Fitting a minibinder to a helix-turn-helix domain

A histidine sits in a loop of our target, with a tyrosine right beside it. Its ring can donate a hydrogen bond, accept one or lie against a nonpolar side chain, which gives a binder several ways to approach it. The target is an HTH cro/C1-type domain-containing protein, and the binder is a helical miniprotein of 92 residues. All the structures and changes in binding described here come from prediction, not measurement.

Target sequence: MAVKNKIKELRVQHEITQIQMAKDLQVTRQTIVAIENNHYNPSLELALKIAHYFNLKMEDIFTLE

Starting binder: SERRDEARQEVLNLLFELEERADRLKQAGLNDPELKAVEDELDRLFGEFFAIDDRIPEEDKEAAFEAAFQRNRARFQRIRERLRRLEERAAR

Predicted starting complex, target first:
């Protein structure tokens, strides 16, 4: 089971830095780096916060492959 | 997964714990060159372990993570000790 996401793409499209997104979500920059590059899956809570952050549904951002 | 993911998960958990400790000091306003040095060393360690994820075949990842952790054991110990000292100073 592998979760993929579009977070890097969305972040760049909104012109948000990794640092700013990390501050906004109260996580470290390396957490954003790891998640957007698929090195680490977010917790359910963080995934929901990311969805709200971009004003999107979970399935618009995350997929199971 | 079971035992195949254990080394990888343990190393990543350790890296994130250390990163969170450094970040708390930074957010508390600690302006210390030693904190910057710790942050830089953590960035290098993250890079090394992420490269294993990117380049090493899945069946070899556990052994590669274990080997890389052993090569970097002294660096992890130094970072832990430096963070402990910085945390003690910040608590004053």
């Amino acid at each position: 089971m592998a979760v993929k996401n579009k977070i890097k793409e969305l972040r760049v499209q909104h012109e948000i830095t990794q640092i700013q997104m990390a501050k906004d979500l109260q996580v470290t920059r390396q957490t954003i780096v790891a998640i957007e590059n698929n090195h680490y899956n977010p917790s359910l809570e963080l995934a929901l916060k990311i969805a709200h952050y971009f004003n999107l549904k979970m399935e618009d951002i995350f997929t199971l492959e | 997964s079971e035992r195949r993911d254990e080394a990888r998960q343990e190393v990543l958990n350790l890296l994130f714990e250390l990163e969170e400790r450094a970040d708390r000091l930074k957010q508390a306003g600690l302006n210390d060159p030693e904190l910057k040095a710790v942050e830089d060393e953590l960035d290098r360690l993250f890079g090394e372990f992420f490269a294993i994820d990117d380049r090493i075949p899945e069946e070899d990842k556990e052994a590669a993570f274990e080997a890389a952790f052993q090569r970097n054991r002294a660096r992890f110990q130094r970072i832990r000790e430096r963070l402990r000292r910085l945390e003690e100073r910040a608590a004053r």

That histidine is the target's His39. The site runs from its loop, which includes Tyr40 and Asn41, along a helix bearing Ala34, Val33, Thr31 and Gln30, to Thr28 in another loop. The binder faces this surface with its first two helices. Each variant is built on the best design so far, called the template, and compared with it.

1. Phe50Arg, applied to the starting binder, yields a looser predicted binder of the target. Phe50, on the binder's second helix, rests against the target's Ala34 and His39, and with arginine there the complex has no dependable modelled arrangement. A flexible, charged side chain is probably a poor substitute for a ring against alanine's methyl group.

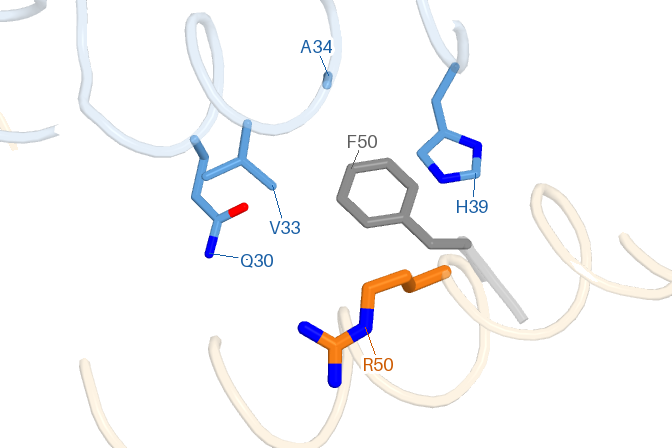
Phe50Arg overlaid on the template's pose near the target's Gln30, Val33, Ala34 and His39, with the old side chain gray, the new one orange and target residues blue. These views use one predicted model apiece and draw its polar contacts as dashes; the discussion ignores those that don't recur across predictions.

2. Glu39Arg is likely a setback. The binder's Glu39, on the second helix, has no lasting contact with the target, yet reversing its charge leaves the binder's placement uncertain. The contacts do not explain this result.

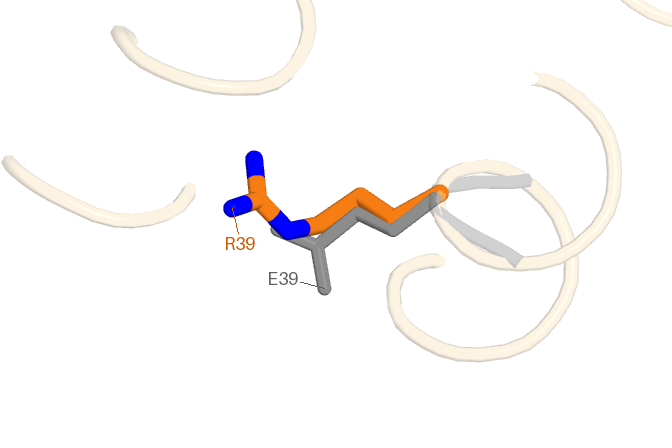
Glu39Arg overlaid on the template's pose, with no target residue close enough to draw.

3. Arg8Asn+Phe46Leu+Asp54Tyr weakens predicted affinity for the target. In the template, Arg8 on the first helix hydrogen-bonds to the backbone of the target's His39. On the second helix, Phe46 lies against the target's Gln30 and Asp54 grazes His39. The variant cannot be placed reliably. Shortening two contacting side chains while enlarging a third could spoil the fit in several ways, so no single edit can be blamed.

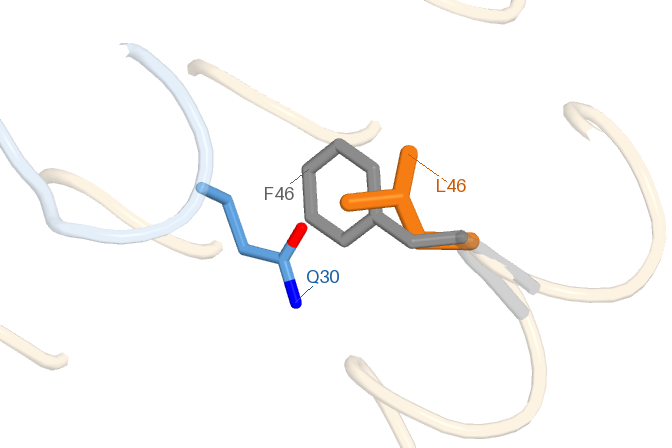
Phe46Leu overlaid on the template's pose beside the target's Gln30.

4. What Gln9Phe is expected to do to binding is weaken it. Gln9, on the binder's first helix, holds no steady contact at this stage, and the phenylalanine version has no trustworthy docked position. With no contact to lose, the cause is unclear, though a rigid ring may be awkward so near the target's Tyr40.

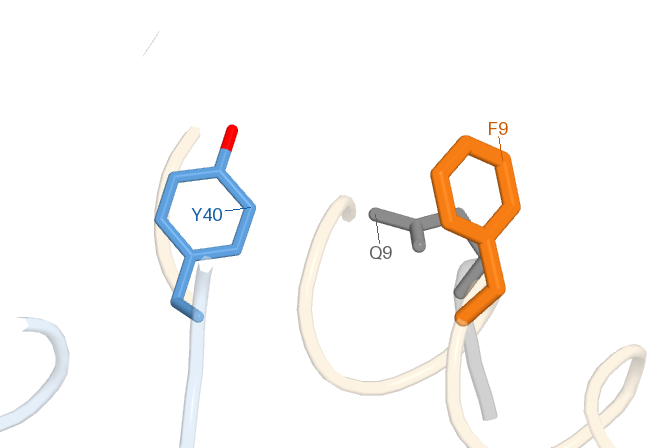
Gln9Phe near the target's Tyr40.

5. After Asp53Asn, the binder is predicted to hold the target more loosely than the template does. Asp53, on the second helix, hydrogen-bonds to the target's His39, whereas the asparagine variant finds no clear binding geometry. The edit keeps the size but removes the charge and turns an accepting oxygen into a donating amide group. That new hydrogen-bonding pattern may suit the histidine less well.

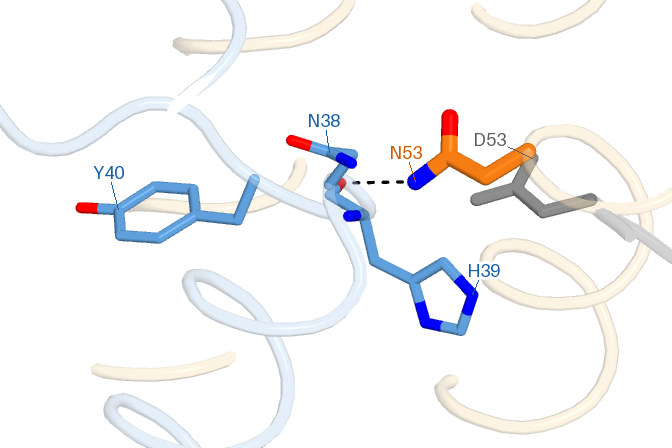
Asp53Asn beside the target's Asn38, His39 and Tyr40.

6. Asp54Glu yields a looser binder in the prediction. The binder's Asp54 only brushes the target's His39, and glutamate carries the same charge one carbon farther out. Even so, the modelled complex becomes uncertain, which so faint a contact does little to explain.

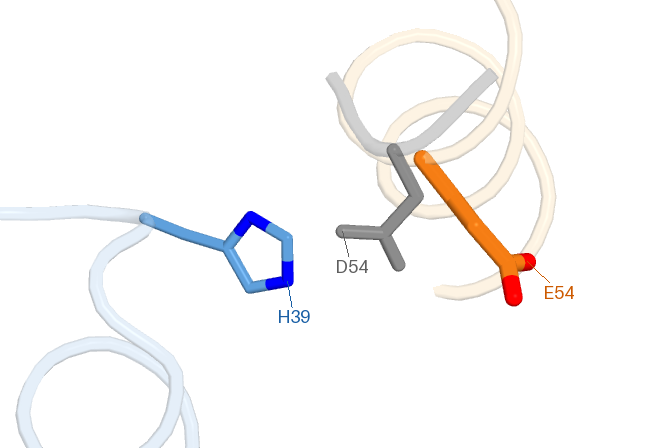
Asp54Glu overlaid on the template's pose near the target's His39.

7. Glu19Asp is likely an improvement. Glu19, on the first helix, leans against the target's Thr28 and Gln30. Aspartate keeps those contacts and adds a hydrogen bond to Thr28. The shorter side chain seems to put its carboxylate at a better distance from the threonine, with less flexibility to give up on binding. This variant becomes the template.

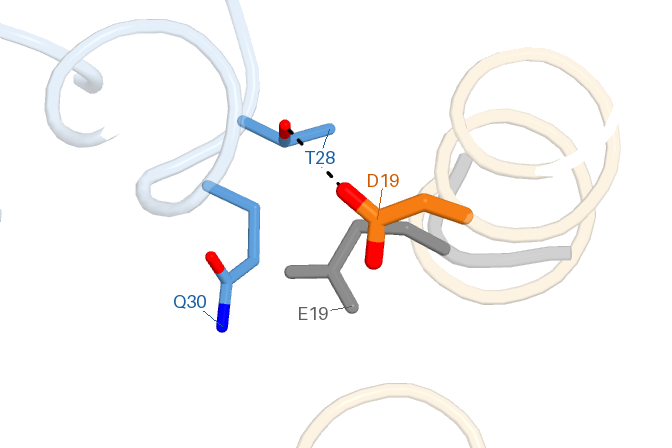
Glu19Asp with the target's Thr28 and Gln30.

8. Arg8Phe+Phe16Ala+Asp53Lys sharply weakens predicted affinity, and no convincing complex emerges. Phenylalanine cannot make Arg8's hydrogen bond to the backbone of the target's His39. Alanine removes the Phe16 ring, which covers the target's Ala34 and Tyr40 from the first helix. Lysine puts a long, positive side chain where Asp53 bonds to and touches His39. Any or all of these could be responsible.

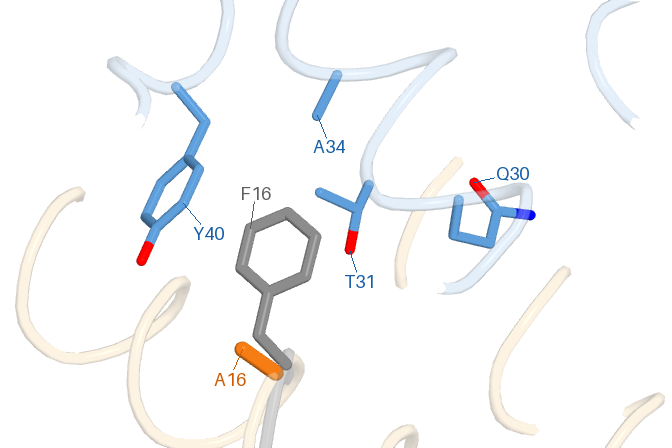
Phe16Ala overlaid on the template's pose among the target's Gln30, Thr31, Ala34 and Tyr40.

9. What Phe16Ile does to modelled binding is strengthen it. The binder's phenylalanine touches the target's Ala34 and Tyr40, while isoleucine keeps Tyr40 and trades Ala34 for Thr31. Both side chains are hydrophobic, but the compact, branched one may fit better between the threonine's methyl group and the tyrosine ring. Ile16 joins Asp19 in the template.

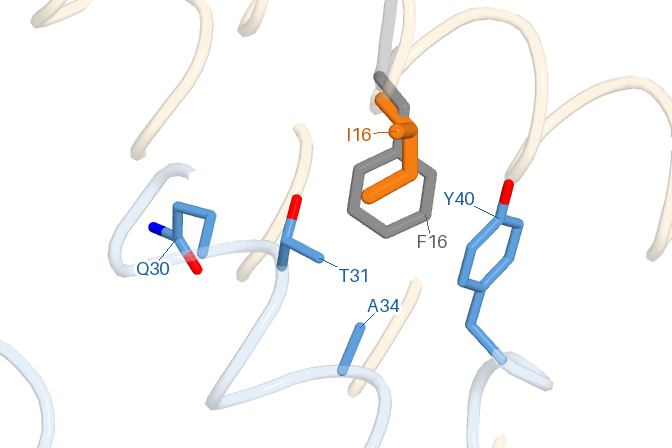
Phe16Ile among the target's Gln30, Thr31, Ala34 and Tyr40.

10. After Glu81Arg, the binder is expected to hold on about as tightly as the template does. Position 81 is on the binder's third helix, and neither side chain engages the target, which probably explains why the charge reversal passes unnoticed. The template keeps its glutamate.

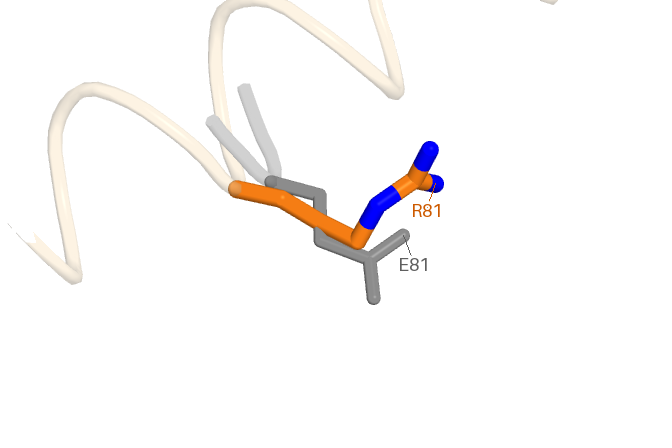
Glu81Arg, with no target residue near enough to be shown.

11. Glu20Thr+Phe50Arg+Glu58Ala yields a far looser predicted binder, with no well-defined position on the target. In the template, Glu20 on the first helix skims the target's Thr28, and Glu58 on the third has no regular partner. Phe50 now covers the target's Val33 as well as Ala34 and His39. Its loss is the obvious suspect given the first variant, but the other edits may contribute.

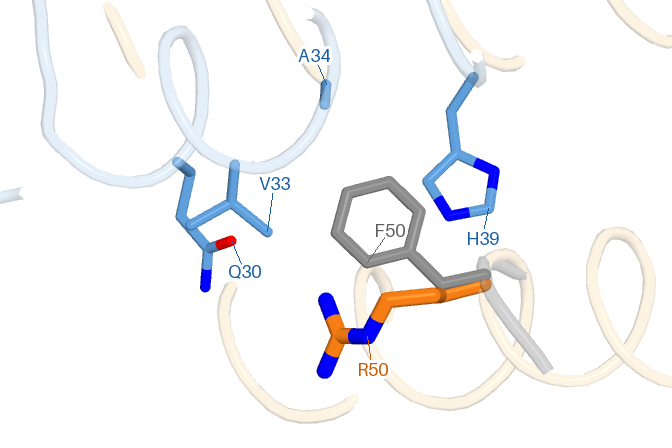
Phe50Arg overlaid on the template's pose by the target's Gln30, Val33, Ala34 and His39.

12. Phe50Arg on its own is likely a major setback. The ring's contacts with the target's Val33, Ala34 and His39 give way to another unresolved complex. This edit is therefore enough for a large predicted loss without the changes at binder positions 20 and 58, plausibly because the patch needs nonpolar cover.

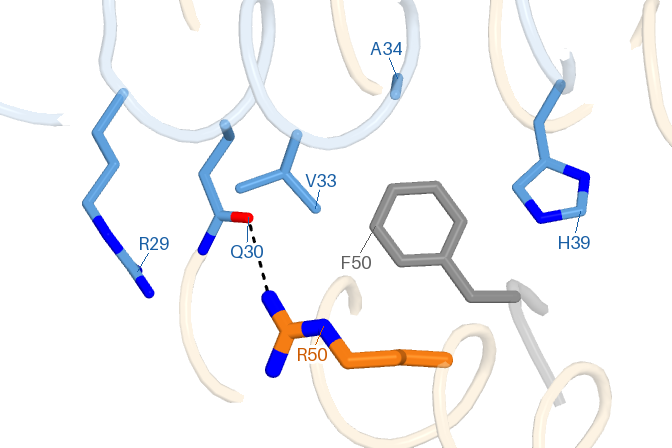
Phe50Arg with the target's Arg29, Gln30, Val33, Ala34 and His39.

13. Arg8Met leaves predicted affinity about as it is. Methionine cannot make arginine's bond to the backbone of the target's His39, but it settles against that residue instead. Elsewhere, the binder's Leu12 meets His39, and its Gln9 touches the target's Tyr40 and hydrogen-bonds to the Asn41 backbone. Ile16 loses touch with the target's Thr31. The gains and losses appear to cancel, and the template retains Arg8.

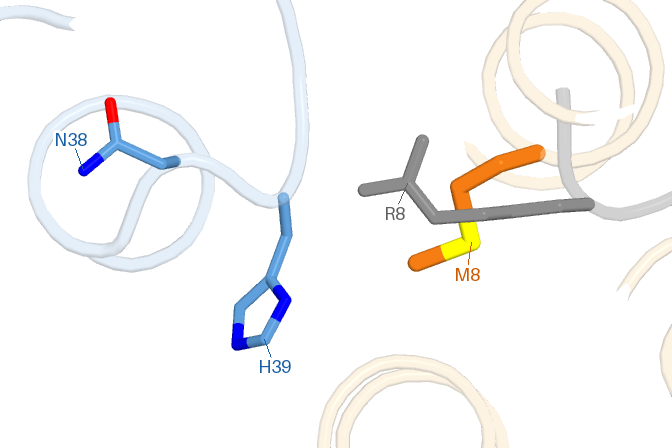
Arg8Met next to the target's Asn38 and His39.

14. What Asp43Gly does to computed binding is weaken it greatly. Asp43, on the second helix, hydrogen-bonds to the target's Gln30, and in the starting design it also forms a salt bridge with the target's Arg29. Glycine makes no lasting contact. It also favors helices poorly, so the cost may come from both the missing bond and a less stable helix.

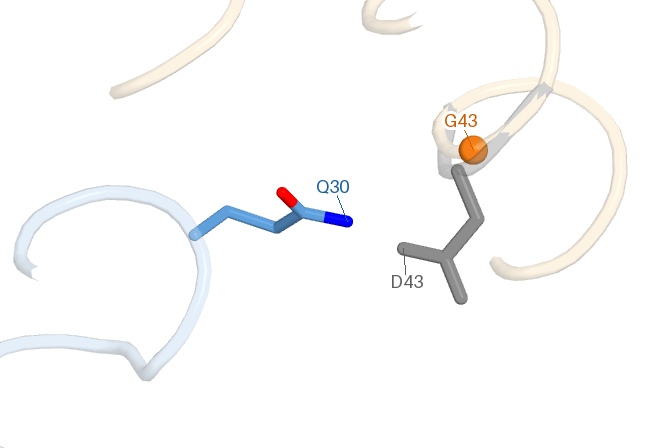
Asp43Gly beside the target's Gln30.

15. After Asp53Ser, the binder's predicted hold is about the same as the template's. Serine's hydroxyl preserves the hydrogen bond and close contact with the target's His39, so a negative charge seems unnecessary here, although the contacts leave open why asparagine fares worse. The binder's Gln9 gains contact with the target's Tyr40 and Asn41, including a bond to the Asn41 backbone, while Arg8 loses its bond to the His39 backbone. The template is unchanged.

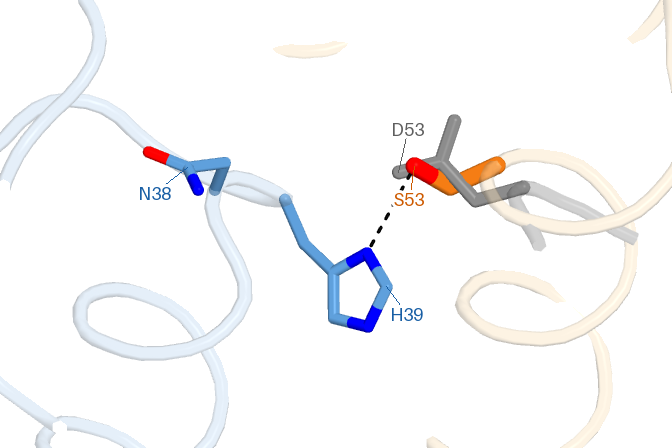
Asp53Ser by the target's Asn38 and His39.

16. Glu20Asp yields a much looser binder in the model. The binder's Glu20 makes only glancing contact with the target's Thr28, and aspartate makes equally faint contact with Thr28 and Thr31. These contacts do not account for so large a drop. The same shortening that helps at position 19 is costly one residue along.

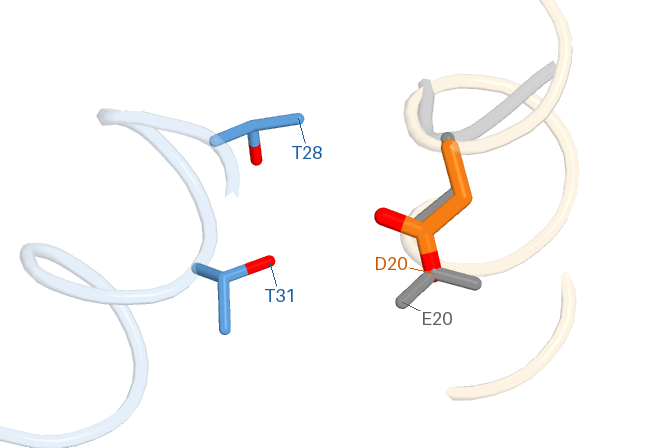
Glu20Asp near the target's Thr28 and Thr31.

17. Asp5Phe+Asp53Ser+Glu62Asn is likely a large improvement. Binder positions 5, in a loop, and 62, on the third helix, have no steady target contact before or after. Ser53 keeps aspartate's hold on the target's His39. Gln9 again reaches the target's Tyr40 and Asn41 and bonds to the Asn41 backbone, and this time Arg8 keeps its own backbone bond. Having both may help. Since Asp53Ser alone is a wash, the gain appears to need at least one of the other edits, acting indirectly. All three enter the template.

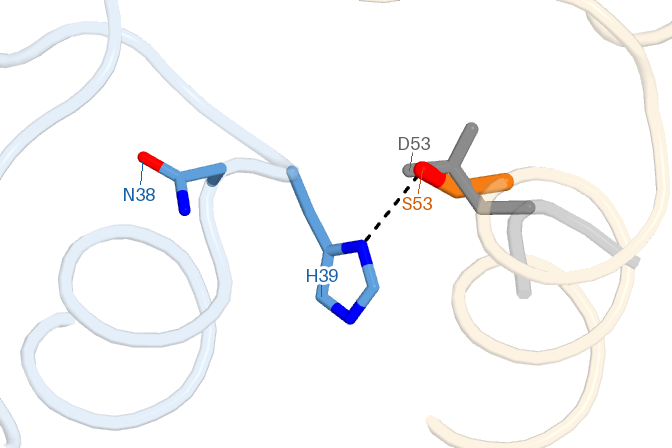
Asp53Ser with the target's Asn38 and His39.

18. Phe50Arg, made on this new template, greatly weakens predicted affinity. Phe50 still lies across the target's Val33, Ala34 and His39, and arginine again leaves the docking in doubt. The gains elsewhere apparently cannot make up for a charge on this largely nonpolar patch.

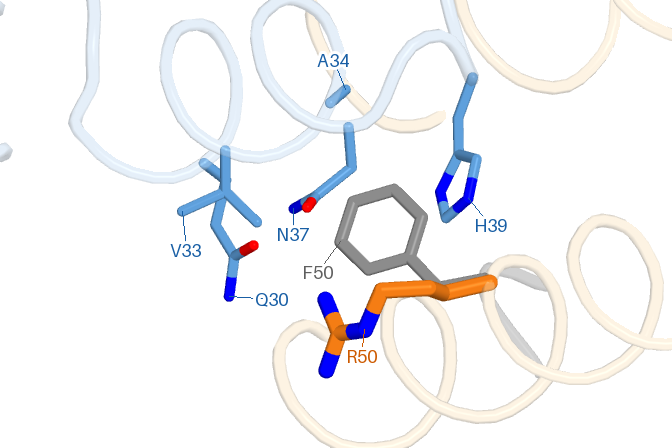
Phe50Arg among the target's Gln30, Val33, Ala34, Asn37 and His39.

19. What Phe50Trp is predicted to do to binding is weaken it severely. Tryptophan keeps phenylalanine's contacts with the target's Val33, Ala34 and His39, and adds a hydrogen bond to the target's Gln30. However, the binder's Asp43 loses its own bond to Gln30, and Ile16 parts from the target's Thr31. The larger ring seems to disturb neighboring contacts, which suggests that size matters here as well as nonpolar character.

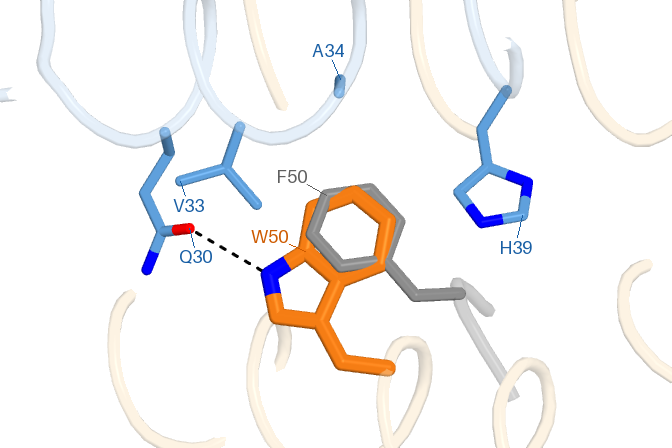
Phe50Trp among the target's Gln30, Val33, Ala34 and His39.

The best design overall is variant 17, which carries Asp5Phe+Phe16Ile+Glu19Asp+Asp53Ser+Glu62Asn. It is predicted to bind far better than the starting design, and its interface is modelled with confidence.

Final binder: SERRFEARQEVLNLLIELDERADRLKQAGLNDPELKAVEDELDRLFGEFFAISDRIPEEDKNAAFEAAFQRNRARFQRIRERLRRLEERAAR

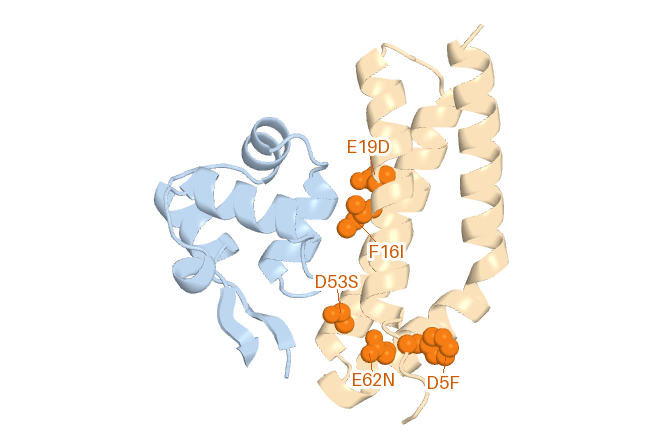
The whole final complex, with the target pale blue, the binder pale orange and the side chains that differ from the start as orange spheres.

So what does this target want? At the center, the predictions favor nonpolar side chains of the right size: phenylalanine at binder position 50 over the target's Val33, Ala34 and His39, and isoleucine at 16 against the target's Thr31 and Tyr40. The binder's Leu12 adds cover on His39 and Tyr40, and its Phe46 lies against Gln30, though neither is tested alone.

Around that center, the predictions favor well-placed polar groups. Aspartates at binder positions 19 and 43 hydrogen-bond to the target's Thr28 and Gln30, respectively, and serine or aspartate at 53 bonds to its His39. The binder's Arg8 and Gln9 hold the backbone of the histidine's loop, although methionine is tolerated at 8, and its Asn13 bonds to the target's Tyr40. Phe5 and Asn62 are worth keeping together with Ser53, even though their separate roles are unknown.

The predictions argue most strongly against arginine or tryptophan at binder position 50, glycine at 43 and aspartate at 20. They also disfavor phenylalanine at 9, arginine at 39, asparagine at 53 and glutamate at 54. Several of these positions make little or no contact in the template being edited, so even a conservative edit at the rim deserves checking.